Researcher: The target is a maleylpyruvate isomerase N-terminal domain-containing protein from a Caldilineaceae bacterium.

Target sequence: MMTITTTTQLQTAQLQTVQELSNRFVALNQAVLAFVRACSPTQWQAITAAEGWPVGVTARHIAVAHYPVIEWVRMIVNGQPLPPVTMDNVDQLNAQHAESHALCTQEEVCELLATNSANVVAYLQSLPPIALAGQGYLKLFESEISAEQLFVAVLLDGVANHFNSIKAAV

Starting minibinder: MRSEVARRAYEEIARRIESGEVSINNHEQYRRSVEEVLAEFGVSPQQASQAFFYLIALQDYFAGDLEKAFEAAMEELEALE

A model of the two together, with the target as the first chain:
Amino acid sequence: MMTITTTTQLQTAQLQTVQELSNRFVALNQAVLAFVRACSPTQWQAITAAEGWPVGVTARHIAVAHYPVIEWVRMIVNGQPLPPVTMDNVDQLNAQHAESHALCTQEEVCELLATNSANVVAYLQSLPPIALAGQGYLKLFESEISAEQLFVAVLLDGVANHFNSIKAAV
Amino acid sequence: MRSEVARRAYEEIARRIESGEVSINNHEQYRRSVEEVLAEFGVSPQQASQAFFYLIALQDYFAGDLEKAFEAAMEELEALE
């Protein structure tokens, strides 16, 4: 009977959404980690078509992007304004990362992937069911965005795009 | 004033990391400690959250030089004013 839609039913739906996001994120990051572990030295140095970075740098970028995005999600959930980060700001940080970490190792990237993804999962699982519906303005996208939409766009779709790129380069 | 806050915040956080009270590999613990320390110096909760975002975004940029990362994070926060 559909008249039983209550706070409890809404909480159950949000819990399933958090669980679904967690499962997808874990599966994706485990696949990236397995790929990184399996790379030969030649594959590690191969240059990706989309990013123009070595495979290793691109994999490192996946690993270190987790924390800035989770802080954005946390700010939205807490009703706090997001920093006014632009695409130019992101591009400059990414270019500096690629230059500074050109010699990153597989061991370093494996450790970053494992540690950072575990912290993302722990945070996601700490959220009350309704929290992901919160919205904030993100200057990077020049739009209002929910915490769920931000997580999906960057930590699922964005990571998957980088992952497809490094797979294609080897 | 922000540089003084950055220096003192760095010194306390570094002390907590060295003593094992805080691990940078435990993201929630690290975030809480940074925000608590900044609050002791009169930084509002909203400003402390923004400072932590910049710290996380910039500490990799400085190859783990946490003192420079704190200084840069507080400079970014000040630029928003």

Modeller: Every structure and binding outcome here is a prediction, and none has been measured.

Researcher: The first candidate is D60H, in the binder's third helix. What happens?

Modeller: It is predicted to diminish binding greatly. Asp60 forms a salt bridge with target Arg60 and a hydrogen bond to target His101, while the histidine version has no reliable placement. Losing the negative charge opposite the arginine is a likely cause.

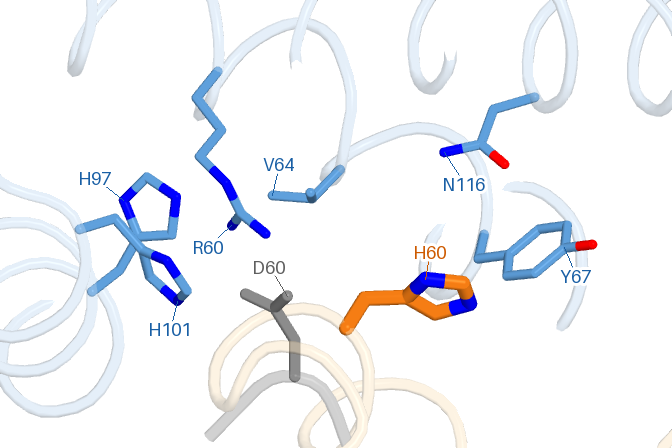
D60H near target Arg60, Tyr67 and His101, with the old side chain gray, the new one orange and target residues blue. Each close-up shows one of several predicted models, with close polar atoms joined by dashes; only those that persist from model to model count as bonds in the text.

Researcher: What about Q46D together with A57G, both in that helix?

Modeller: The calculation favors the pair, which becomes the parent. Gln46 rests against Pro81 in a target loop. Asp46 keeps that contact and also packs against and hydrogen-bonds to target Gln80. Ala57 only grazes target Pro68 and Leu93, and glycine makes no lasting contact. This candidate alone cannot divide the credit.

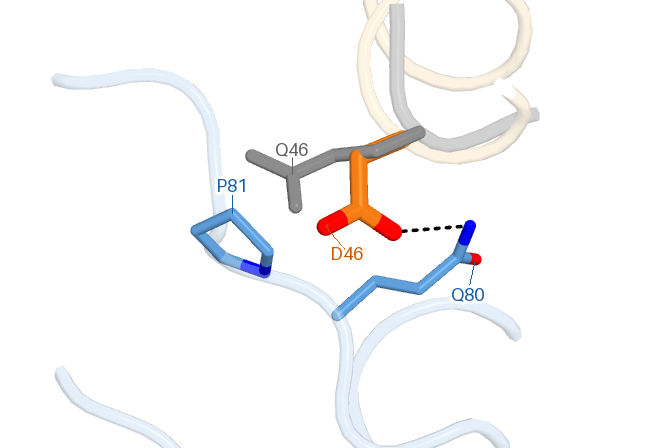
Q46D beside target Gln80 and Pro81.

Researcher: How does F52Y fare on that parent?

Modeller: It is far inferior by the score. Phe52, in the third helix, lies against target Glu71, and with tyrosine the binder finds no dependable position. Perhaps there is no room for the added hydroxyl, though no contact shows this.

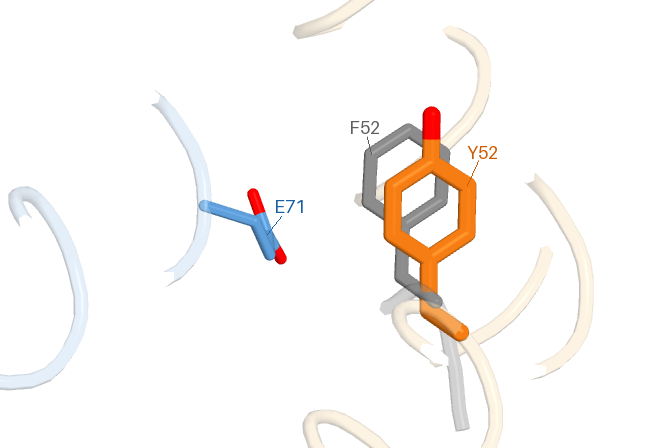
F52Y next to target Glu71.

Researcher: And D46Q, with Gly57 left in place?

Modeller: The reversal is disfavored by the calculation. Glutamine still touches target Pro81, but both it and binder Ser49 lack the parent's hydrogen bonds to target Gln80. This isolates a benefit from Asp46, whose short carboxylate side chain seems well placed to accept a bond from that amide.

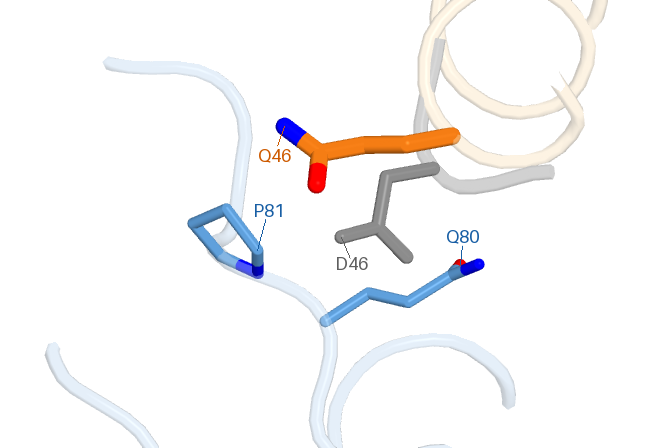
D46Q beside target Gln80 and Pro81.

Researcher: Suppose D46Q is combined with D60H?

Modeller: That is predicted to be very damaging. The parent's aspartates hold target Gln80 and Arg60 respectively, and without them no convincing complex emerges. Each substitution is also unfavorable alone.

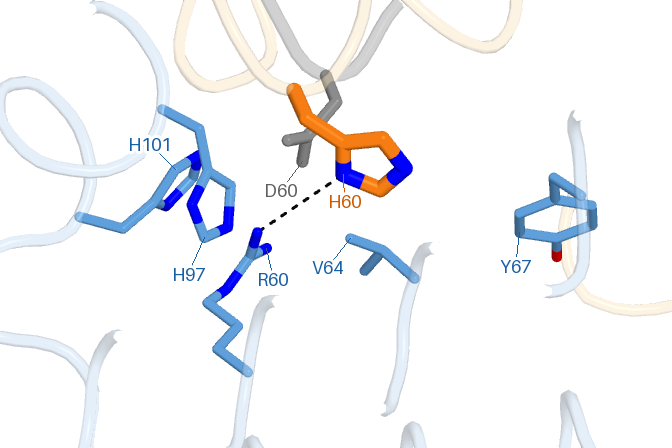
D60H, from the combined candidate, near target Arg60, Val64 and His101.

Researcher: What does N25S do, in the loop before the binder's second helix?

Modeller: It is predicted to be tolerated, with essentially no change, so the parent stays. Serine gives up the packing of Asn25 against target Thr115 but retains the backbone hydrogen bond to target Asn119. The Thr115 contact appears dispensable here.

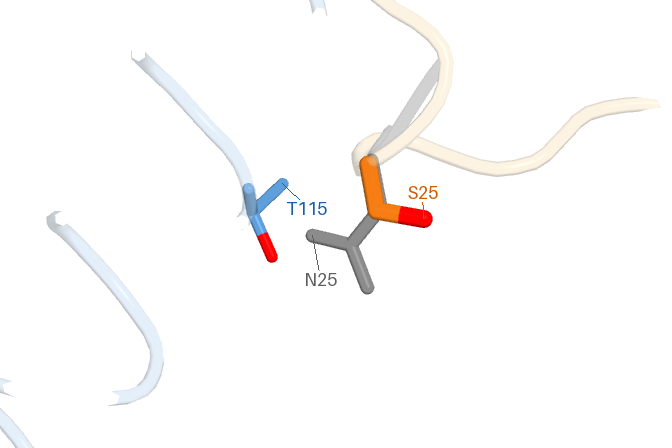
N25S near target Thr115.

Researcher: How about G57V?

Modeller: Valine is predicted to boost binding, and it is carried forward. Where glycine offers no side chain, Val57 packs against target Pro68 and Leu93. Covering this nonpolar patch plausibly outweighs the loss of the hydrogen bond between binder Asp60 and target His101.

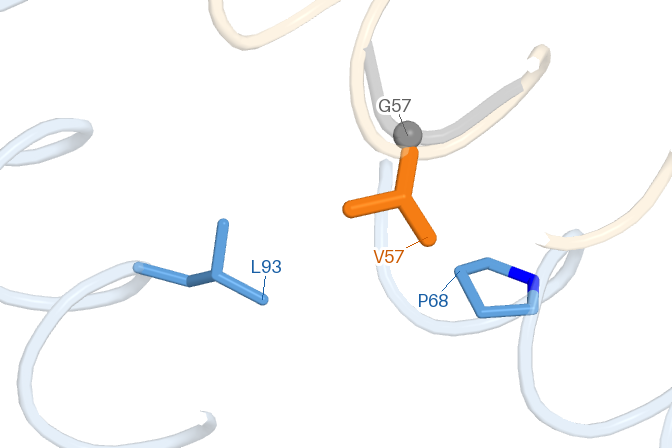
G57V facing target Pro68 and Leu93.

Researcher: What comes of Q50R, also in the third helix?

Modeller: By the score, it is inferior to the parent. Gln50 hydrogen-bonds to the backbone of target Pro81, whereas arginine bonds to that of Leu82; both pack on target Pro83. Binder Ser49 also loses touch with target Met75. The longer side chain may fit this loop less well.

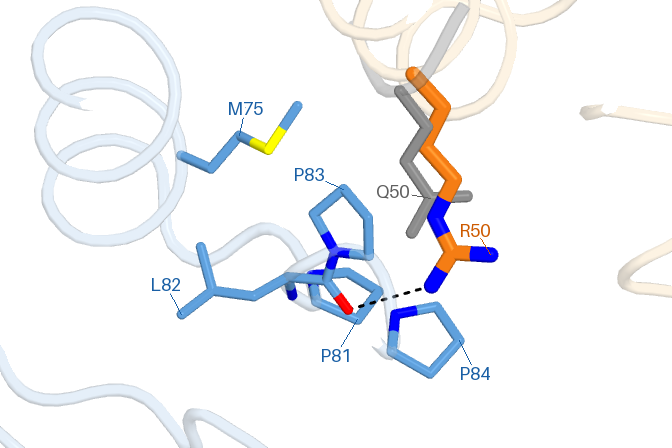
Q50R alongside target Met75 and the loop from Pro81 to Pro84.

Researcher: And L80I, in the binder's fourth helix?

Modeller: The calculation rates it about level, so Leu80 remains. Both isomers pack against target Pro84, suggesting that this nonpolar contact is fairly indifferent to where the side chain branches.

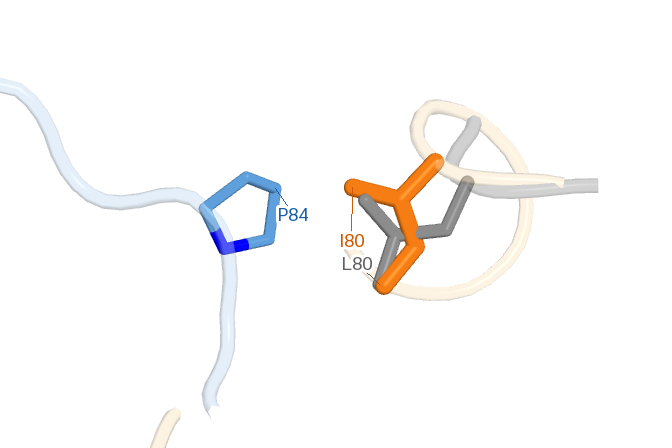
L80I beside target Pro84.

Researcher: How does R31L turn out, in the second helix?

Modeller: It is strongly disfavored. Arg31 packs against target Arg74 despite their shared positive charge, and leucine hardly reaches it. The binder shifts, with Asn25 losing target Thr115 and Asn119, and His27 losing target Tyr67, although binder Tyr61 picks up target His97. Arginine may help seat this end of the binder.

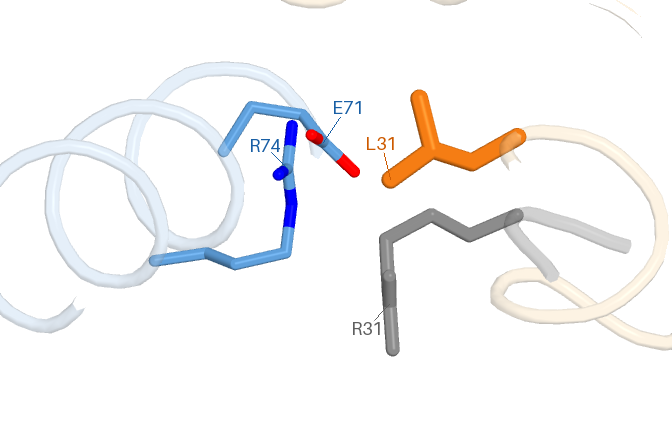
R31L near target Glu71 and Arg74.

Researcher: What about H27L with P45H?

Modeller: Together they are predicted to diminish binding sharply. His27, in the second helix, packs on target Tyr67, Glu71 and Asn119, with a hydrogen bond to Glu71 and a backbone one to Asn119. Leucine retains only Tyr67. In the third helix, His45 hydrogen-bonds to target Gln80, which Pro45 merely brushes, while binder Ser49 loses target Met75. The losses at position 27 look important, but neither substitution is tested alone.

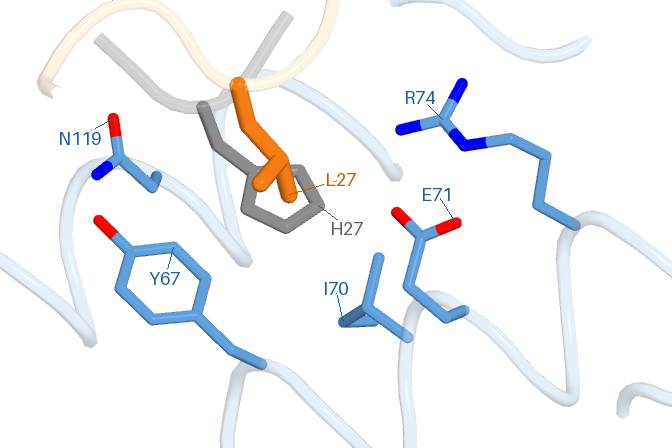
H27L among target Tyr67, Ile70, Glu71, Arg74 and Asn119.

Researcher: And H27F by itself?

Modeller: This candidate is superior by the score and becomes the parent. Phenylalanine gives up target Glu71, but keeps Tyr67 and Asn119, including the backbone bond, and adds packing on Ile70 and Asn116. Binder Phe52 also gains target Tyr67, and binder Ile56 gains target Pro68 and Glu71. A larger, nonpolar ring seems to fill this space between target helices well enough to offset the lost hydrogen bond.

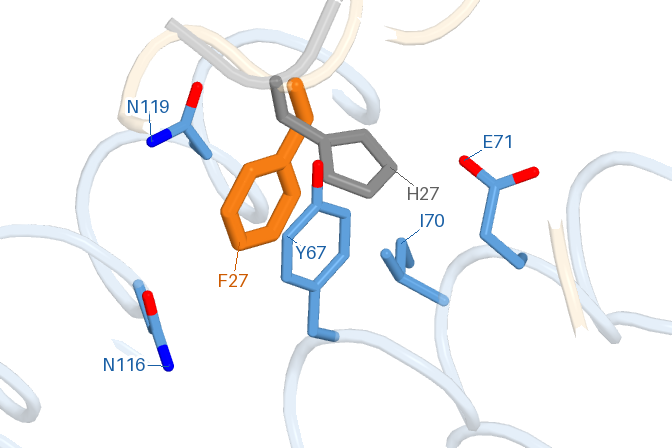
H27F among target Tyr67, Ile70, Glu71, Asn116 and Asn119.

Researcher: What happens with Y30R and R31M, neighbors in the second helix?

Modeller: The calculation heavily disfavors them. In the parent, Tyr30 skims target Tyr67 and Arg31 leans on target Arg74, but the candidate has no trustworthy binding arrangement. That echoes the earlier replacement of Arg31, although Y30R could equally be responsible.

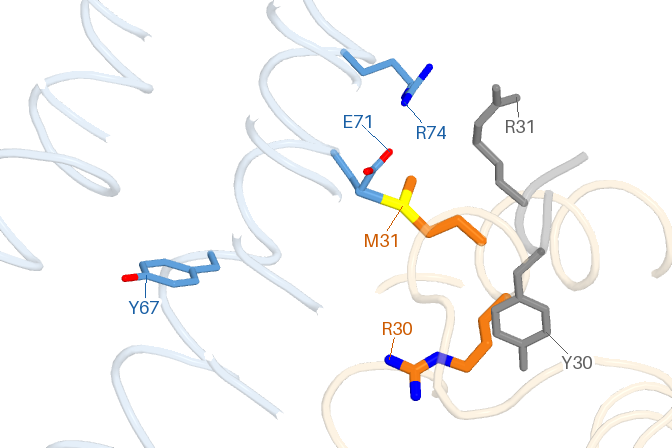
Y30R and R31M near target Tyr67, Glu71 and Arg74.

Researcher: How does N25D compare with the parent?

Modeller: It is predicted to be highly damaging. Aspartate preserves both the packing on target Thr115 and the backbone bond to target Asn119, so its own contacts don't explain the result. Farther away, binder Asp60 gains a backbone bond to target His101, but binder Phe52, Ile56 and Tyr61 lose target Tyr67, Pro68 and Leu93 respectively. Since neutral serine is tolerated on an earlier parent, the charge may be the problem.

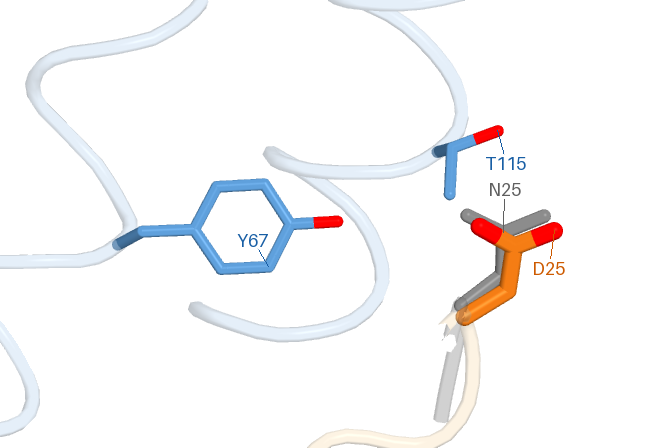
N25D near target Tyr67 and Thr115.

Researcher: And R31E?

Modeller: Predicted binding diminishes greatly. Glutamate replaces the like-charge pairing with a salt bridge to target Arg74, but it also sits close to the negative target Glu71. Binder Phe53 gains Glu71, while binder Gln50, Ile56 and Tyr61 lose target Pro83, Glu71 and Leu93 respectively. Repulsion could contribute, but cannot explain the leucine result. Arginine's long reach and positive charge near Glu71 may account for both.

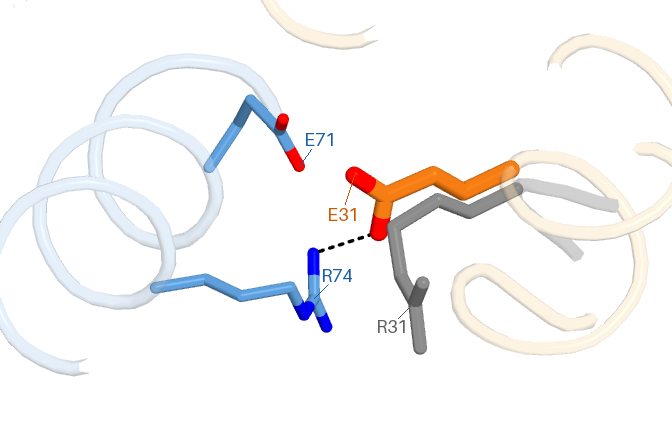
R31E near target Glu71 and Arg74.

Researcher: Which design is best overall?

Modeller: The one carrying H27F, Q46D and A57V relative to the start, with valine reached by way of glycine. It is far superior to the starting design by the score, and its interface is predicted with confidence.

Final sequence: MRSEVARRAYEEIARRIESGEVSINNFEQYRRSVEEVLAEFGVSPDQASQAFFYLIVLQDYFAGDLEKAFEAAMEELEALE

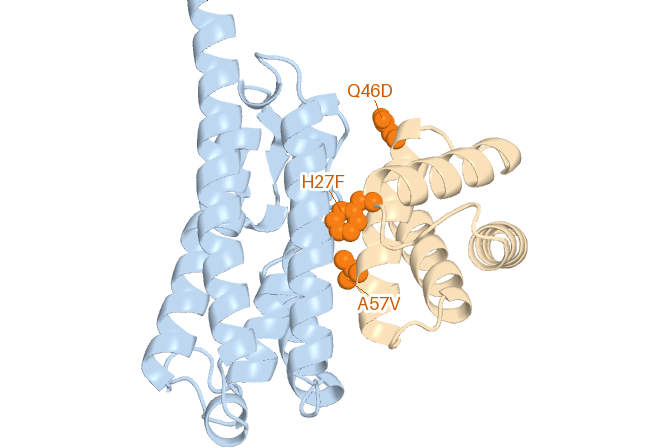
The whole final complex, with the target pale blue, the binder pale orange and side chains that differ from the start as orange spheres.

Researcher: What does this target want from a binder?

Modeller: The predictions favor a largely nonpolar center. Binder position 27 suits an aromatic ring against target Tyr67, Ile70, Asn116 and Asn119, and position 57 suits a compact hydrophobic side chain against target Pro68 and Leu93. Binder Phe52 and Ile56 cover target Tyr67 and Glu71, while Phe53 spans target Pro68, Trp72, Pro83 and Val85, although positions 53 and 56 are never varied.

Around that center, they favor specific polar partners: binder Asp46 for target Gln80, Gln50 for the target's Pro81 backbone, and Asp60 for target Arg60. They also favor keeping binder Arg31 beside target Arg74, which forms a salt bridge with binder Glu35 in the final model. Binder position 25 accepts asparagine or serine, and position 80 accepts leucine or isoleucine.

The calculation argues against aspartate at binder position 25, leucine or glutamate at 31, arginine at 50, tyrosine at 52 and histidine at 60. The pairs H27L with P45H and Y30R with R31M are also disfavored. As Glu31 shows, a new salt bridge need not improve predicted binding, so each substitution is best judged across the whole interface.